Editing a Minibinder Against a DUF6129 Family Protein

The starting design was a 65-residue minibinder that laid two helices against a DUF6129 family protein from Aliagarivorans, or possibly one domain of that protein. All structures and outcomes described here are model predictions, untested by experiment.

Target sequence: MSMRNTPIESQLLEKLVLEISAKPEEAAIQQLRQHYPGLPMIVCSEDDMFEREPFQTHEGFDLHLMARSMGCARLTHQLESAAGVIIALHEEE

Starting design: HLSKKELKKEIKRLAKELLEATKDNEEASDDYRIKYLKSMFNAKSKKDYQDIKKQFKILLEEYQQ

Predicted complex (target, then binder):
Amino acid sequence: MSMRNTPIESQLLEKLVLEISAKPEEAAIQQLRQHYPGLPMIVCSEDDMFEREPFQTHEGFDLHLMARSMGCARLTHQLESAAGVIIALHEEE
Amino acid sequence: HLSKKELKKEIKRLAKELLEATKDNEEASDDYRIKYLKSMFNAKSKKDYQDIKKQFKILLEEYQQ
Repeated sequence: MSMRNTPIESQLLEKLVLEISAKPEEAAIQQLRQHYPGLPMIVCSEDDMFEREPFQTHEGFDLHLMARSMGCARLTHQLESAAGVIIALHEEE
Repeated sequence: HLSKKELKKEIKRLAKELLEATKDNEEASDDYRIKYLKSMFNAKSKKDYQDIKKQFKILLEEYQQ
């Protein structure tokens, strides 16, 4: 399996957002991960982000981007730098 | 002694303290945030959570020295 060495394309992100939005639940997203084997994808609760500003806010979840860096990981708001995603699910009543 | 639920809560508390302690260094703060997320995402057993708690306790203690 090749690791993603290129930035996430906007078309890929748009498709991913639509798929998550259809059912923003952990089990559904775990299934979805199998369709993106070259894309690191973490699922968490929105409160696990400790109020870090997301890249995008959607109904049911926030999207954060992880930048690939030499020796450390960081969050980015630049899609061209992104090498992975974090889906932070909102708490539903 | 602590349940999985109690361990998760304690790890989150330690991570929050570490993030507040490193708030002036966004690169360090994000690195610890992602380390927390990856560790918790991959954890399955109570022992995994005990190990994560130990890790974050050490990280926080090292920063406070």

The binder's first helix rested K12, A15, K16 and L19 against F50, a loop residue of the target. Its second helix covered more ground: E26 and D30 paired with target R52, I34 and L37 lay on largely nonpolar patches, Y36 hydrogen-bonded to target D48, and F41 reached the target strand carrying I42 and V43. Each trial edited the best binder so far, called the current lead.

Trial 1 made the edits D30->E and L37->E. Binder D30 had formed a salt bridge with target R52 and a hydrogen bond to the backbone of target L75, while L37 had nestled against target C44, D48, M49 and I86. Predicted affinity fell sharply, and the variant could not be placed reliably on the target. Glutamate at 37 would bring a negative charge to a greasy patch beside an aspartate, and the longer acid at 30 might overshoot its partners.

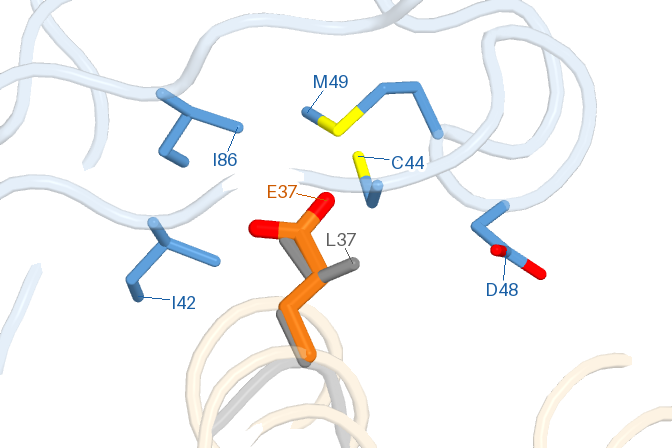
L37->E laid onto the earlier design's pose near target C44, D48, M49 and I86, with the old side chain gray, the new one orange and target residues blue. Each close-up shows one of several predicted models, with close polar atoms joined by dashes; the text follows the consensus of the predictions, so the two can differ.

Trial 2 combined L19->V, at a contact with target F50, and D30->A, at the salt bridge to target R52. The modelled interaction got much weaker. Binder V19 still reached F50, but A30 only grazed target R74 and L75, and contacts elsewhere along the second helix loosened. Since alanine can supply neither the charge nor the side-chain hydrogen bond, losing the aspartate was the likelier cause.

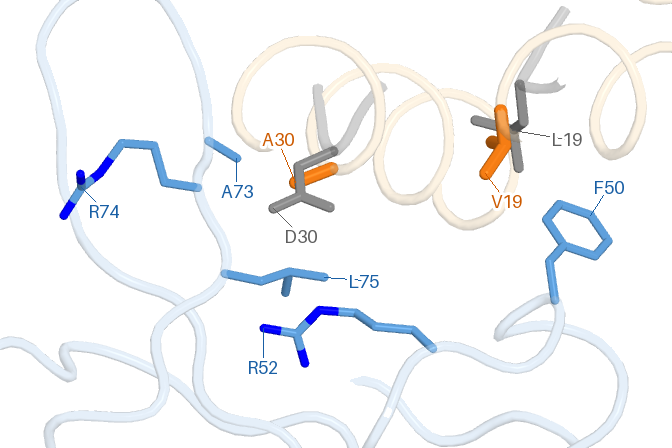
D30->A and L19->V with target F50, R52, A73, R74 and L75.

Trial 3 tested L19->F, D30->I and D31->F. The leucine had touched target F50, D30 had engaged target R52 and L75, and D31 had hydrogen-bonded to the backbone of target A73. These edits were predicted to diminish binding greatly, and no dependable pose emerged. Nonpolar groups could not replace the aspartates' polar bonds, though the added bulk may also have interfered.

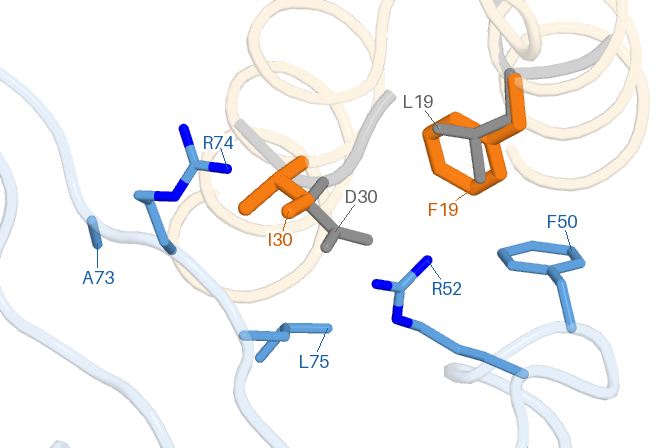
D30->I and L19->F with target F50, R52, A73, R74 and L75.

Trial 4 introduced K12->I, D31->W and K38->F. Binder K12 had touched target F50 and paired with target D47, D31 had bonded to the target backbone, and K38 had leaned on target I42. The combination was expected to reduce affinity. The new residues met target F50, C72 and I42, respectively, but the salt bridge was gone, as were neighboring contacts with target M49, M66 and V43. The large rings may have shifted the helix.

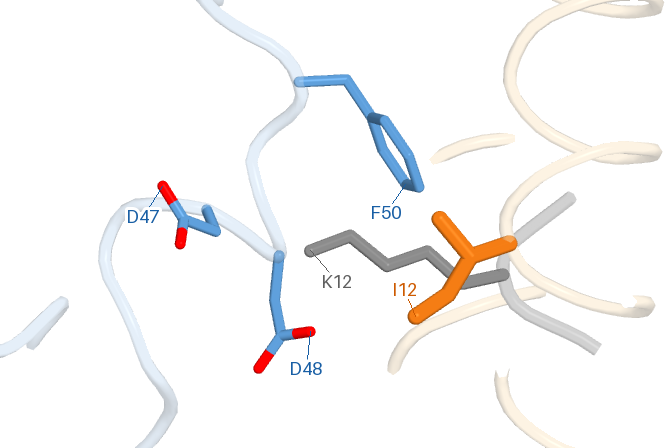
K12->I with target D47, D48 and F50.

Trial 5 paired K16->R, beside target F50, with F41->Y, where the ring had lain against target Q30, R33, I42 and V43. Predicted affinity hardly moved, so the current lead stayed. Binder R16 kept the F50 contact, and Y41 added hydrogen bonds to target Q30 and R33. Such bonds may only have repaid the cost of displacing water.

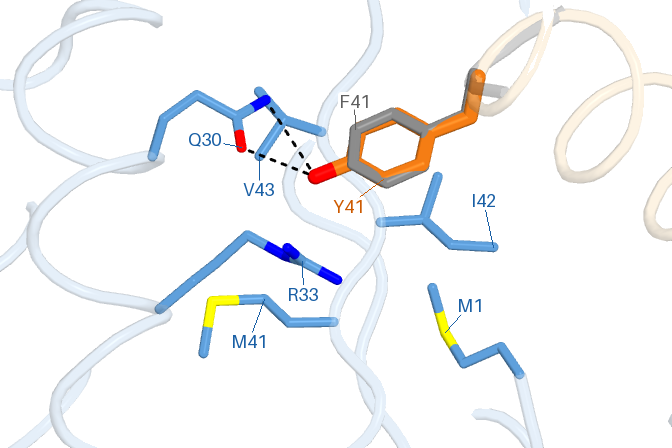
F41->Y with target Q30, R33, I42 and V43.

Trial 6 made E26->Y, E27->F and D30->V. Binder E26 and D30 had both paired with target R52, whereas E27 had just brushed target C72 and A73. The modelled interaction weakened severely, leaving the binder's position uncertain. Stripping the acids from around the arginine was a plausible cause. Every replacement of D30 had now accompanied a large predicted loss, although none had been tested alone.

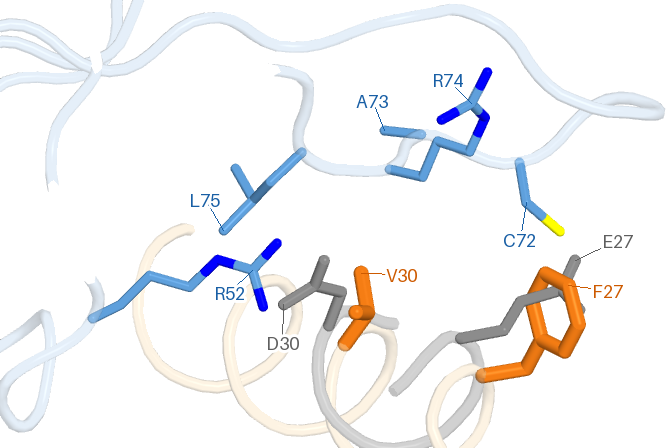
D30->V and E27->F with target R52, C72, A73, R74 and L75.

Trial 7 applied E26->K at a salt bridge with target R52 and D31->E at the hydrogen bond to target A73. Predicted binding was essentially unchanged, and neither edit was kept. Binder K26 put a like charge near R52, and E31 made only glancing contact with target C72 and A73. Both original bonds therefore seemed dispensable, suggesting that D30 was the arginine's more important partner.

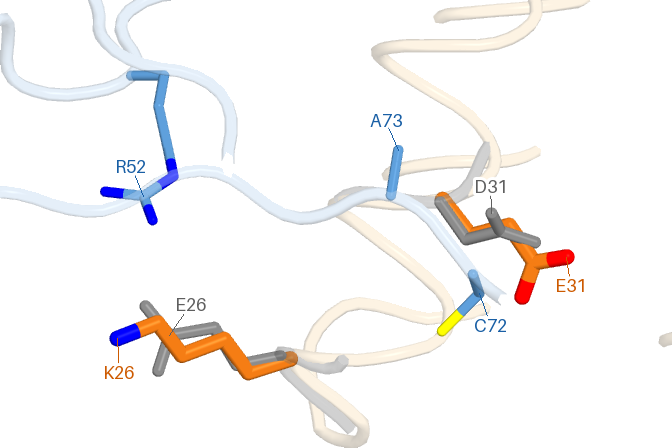
D31->E and E26->K with target R52, C72 and A73.

Trial 8 combined L2->M, in a loop with no lasting target contact, and D31->M, again at the bond to target A73. The pair was predicted to boost binding and became the current lead. Binder M2 stayed clear of the target, while M31 settled against target C72, although I34 lost touch with target M66. A flexible nonpolar chain plausibly suited the cysteine, making position 31 the likelier source of the gain.

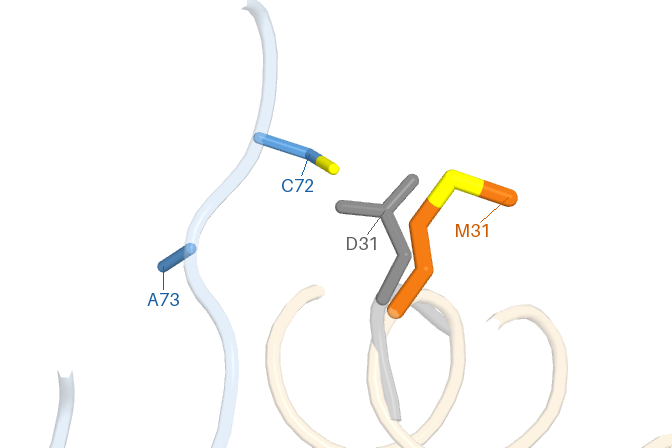
D31->M with target C72 and A73.

Trial 9 tested E27->R and L37->F. In the current lead, E27 had rested against target R74, and L37 against target C44, D48, M49 and I86. Predicted affinity dropped steeply, with no trustworthy binding arrangement. The new arginine may have been repelled by R74, and the rigid phenyl ring may have been too large for the space leucine filled.

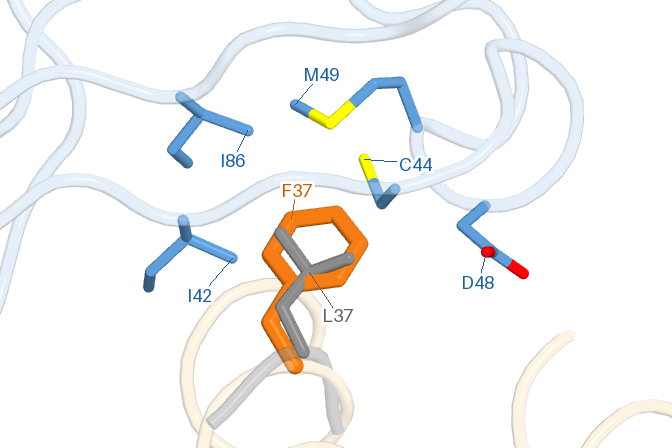
L37->F with target I42, C44, D48, M49 and I86.

Trial 10 made R33->I and F41->Q. Binder R33 had touched target M49 and bonded to its backbone, but had also sat near the like-charged target R52. Binder F41 had touched target Q30, R33 and I42. The modelled interaction got stronger, and both edits were carried forward. Binder I33 lay against target M49 and R52, while Q41 touched target I42 and hydrogen-bonded to the backbone of target V43. Binder I34 regained target M66, though E26 lost its salt bridge. Relief of charge repulsion, the new backbone bond, or both could explain the gain.

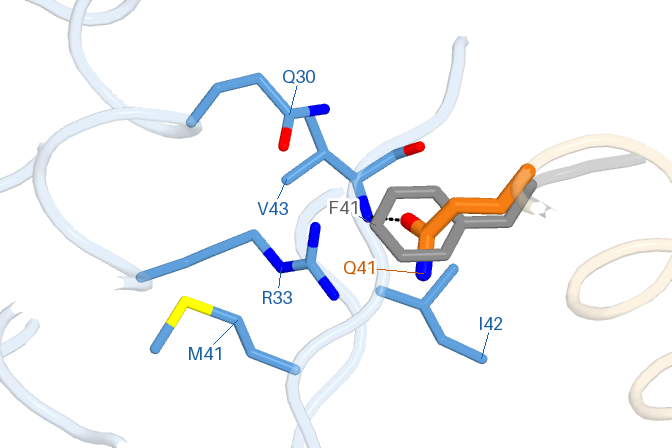
F41->Q with target Q30, R33, M41, I42 and V43.

Trial 11 introduced K12->F and L37->A. The lysine, now paired with target D48, had also touched target D47 and F50, and the leucine's patch had widened to include target I42. These changes were expected to reduce affinity. Binder F12 kept only target F50, and A37 reached only target C44. A lost salt bridge and an underfilled pocket probably outweighed a new hydrogen bond from binder Q41 to target R33.

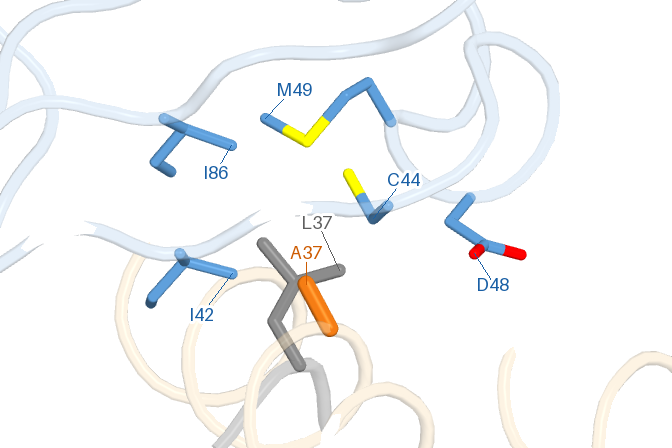
L37->A with target I42, C44, D48, M49 and I86.

Trial 12 tried E26->P and M31->E, where the old residues had only skimmed target R52 and A73, respectively. The modelled interaction stayed about as strong, and the current lead was retained. Binder P26 made no persistent contact, and E31 brushed target C72 and A73. Both positions appeared peripheral here, so any benefit of methionine at 31 may have depended on its surroundings.

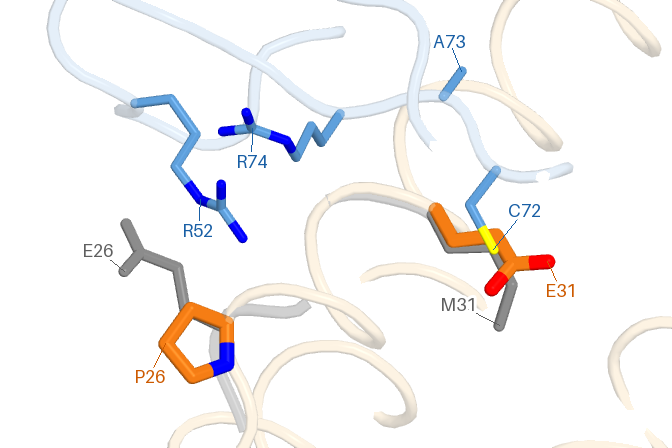
M31->E and E26->P with target R52, C72, A73 and R74.

Trial 13 combined H1->S, I33->L and K38->Q. Binder H1 had made no steady contact, I33 had touched target M49 and R52, and K38 had touched target I42. Predicted affinity rose, and this variant became the current lead. Binder S1 remained free, L33 extended its contacts to target F50, and Q38 kept I42. New hydrogen bonds joined binder S29 to target R52 and binder Q41 to the backbone of target M41. Leucine's shape may have seated the helix better, but no edit could be credited alone.

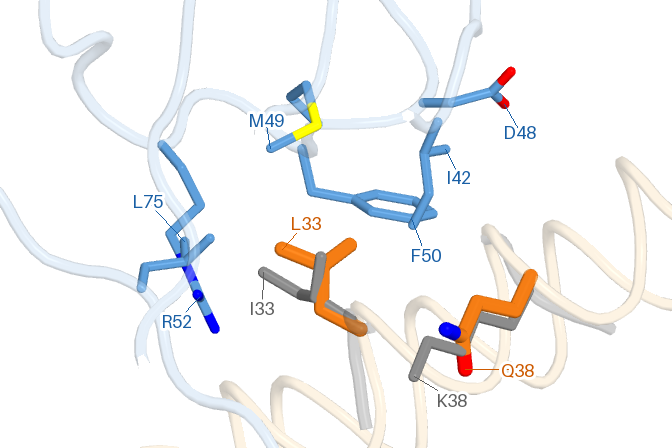
I33->L and K38->Q with target I42, D48, M49, F50, R52 and L75.

Trial 14 made I34->Y and L37->Y. The isoleucine had fitted against target M66, A73, R74 and L75, and the leucine into the adjoining patch around target C44 and I86. The edits were predicted to diminish binding drastically, and the complex could not be modelled with confidence. Bulky rings with polar tips probably could not fit where compact aliphatic chains had been.

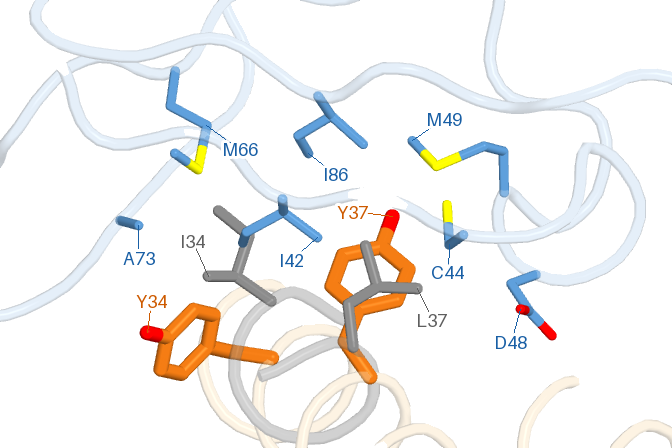
L37->Y and I34->Y with target I42, C44, D48, M49, M66, A73 and I86.

Trial 15 tested L19->Q, L33->Y and Q38->I. The old residues had touched, in turn, target F50, the target's M49, F50 and R52, and target I42. Predicted affinity fell a long way. Binder Q19 and I38 kept their partners, and Y33 even added hydrogen bonds to the backbone of target D48 and M49. However, binder L37 lost contact with those same residues, suggesting that the tyrosine crowded it out.

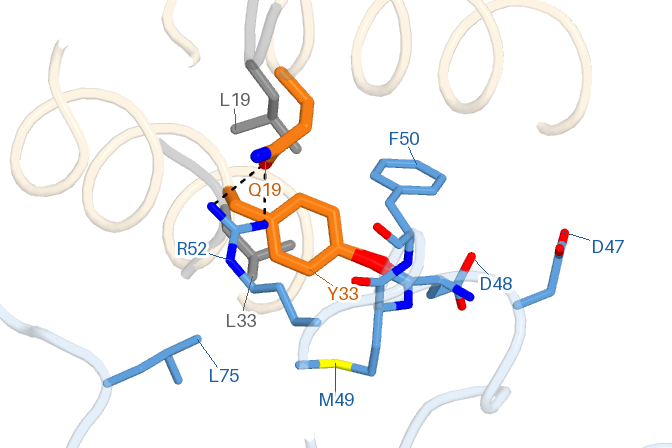
L33->Y and L19->Q with target D47, D48, M49, F50, R52 and L75.

Trial 16 paired S29->L, at the hydrogen bond to target R52, with Q38->N, at the contact with target I42. The modelled interaction got weaker. Binder L29 touched R52 without bonding to it, N38 scarcely reached I42, and binder M31 and L33 lost target C72 and R52, respectively. The missing hydroxyl and the shorter amide could each have contributed.

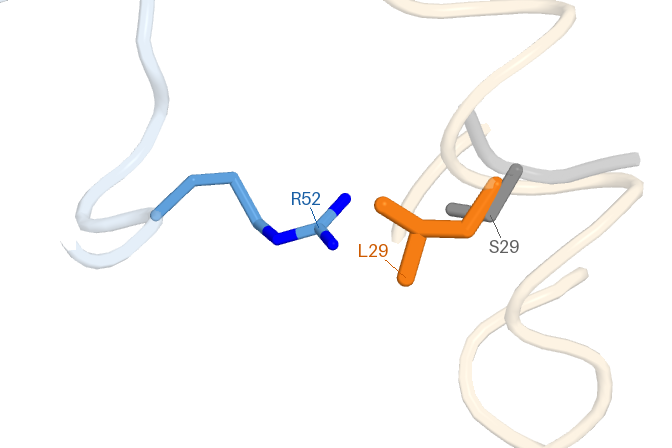
S29->L with target R52.

Trial 17 applied K5->A, at a residue without steady target contact, and E27->G, where the glutamate had hydrogen-bonded to target S69. The edits had little effect on predicted binding and were not adopted. Binder A5 stayed off the target and G27 only grazed target R74, so the bond to S69 apparently added little.

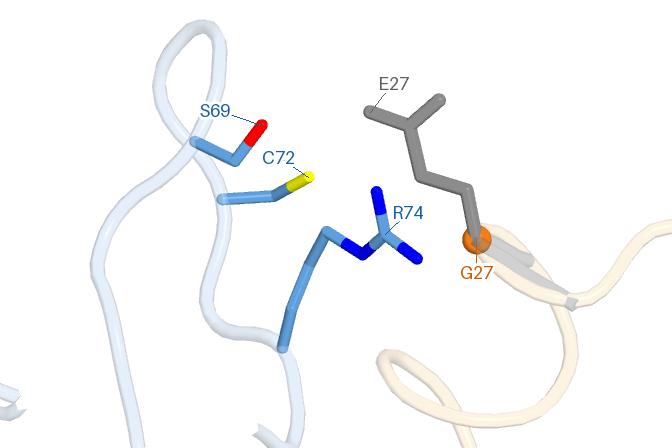
E27->G with target S69, C72 and R74.

Trial 18 made E27->D, I34->T and Q41->E. Binder E27 had bonded to target S69, I34 had covered the patch around target M66 and L75, and Q41 had bonded to the backbone of target M41 and V43. The combination was expected to reduce affinity. Binder D27 and E41 gained salt bridges with target R74 and R33, respectively, but E41 lost the bond to M41. Binder T34 touched only target A73, hydrogen-bonding to its backbone. The new polar bonds probably could not make up for the lost nonpolar contact and backbone bond.

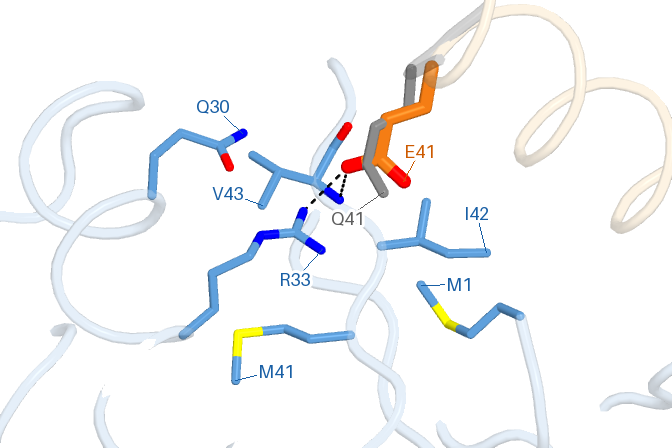
Q41->E with target Q30, R33, M41, I42 and V43.

The best design overall came from trial 13 and carried H1->S, L2->M, D31->M, R33->L, K38->Q and F41->Q relative to the start. Its interface was modelled with confidence, and its predicted binding was far stronger than that of the starting design.

Final design: SMSKKELKKEIKRLAKELLEATKDNEEASDMYLIKYLQSMQNAKSKKDYQDIKKQFKILLEEYQQ

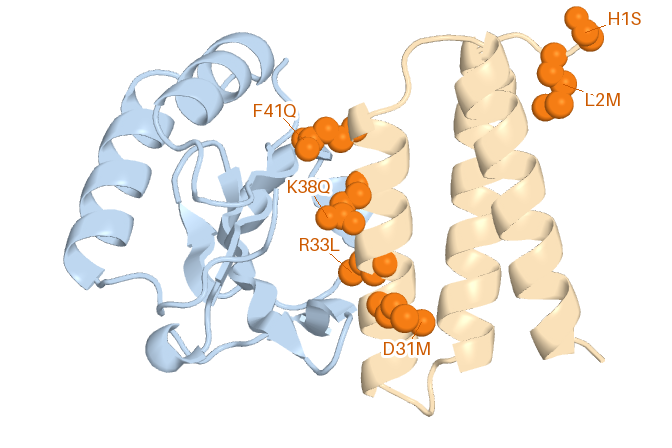
The whole final complex, with the target pale blue, the binder pale orange and side chains that differ from the start as orange spheres.

Although edits were always tested in groups, the predictions favored a consistent core on the binder's second helix: aspartate at 30 to engage target R52 and the L75 backbone, isoleucine at 34 against target M66 and L75, and leucine at 37 among target I42, C44, M49 and I86. Around it they favored an aliphatic residue at 33, serine at 29 to bond with target R52, glutamine at 38 to reach target I42, and glutamine at 41 to bond with the target's strand backbone. Binder K12 and Y36 held target D48, while A15, K16 and L19 surrounded target F50. Positions 26, 27 and 31 were more forgiving, with methionine at 31 a possible help. The predictions argued against replacing D30, placing aromatic rings at 33, 34 or 37, shrinking or charging L37, and trading close nonpolar fit for extra polar bonds.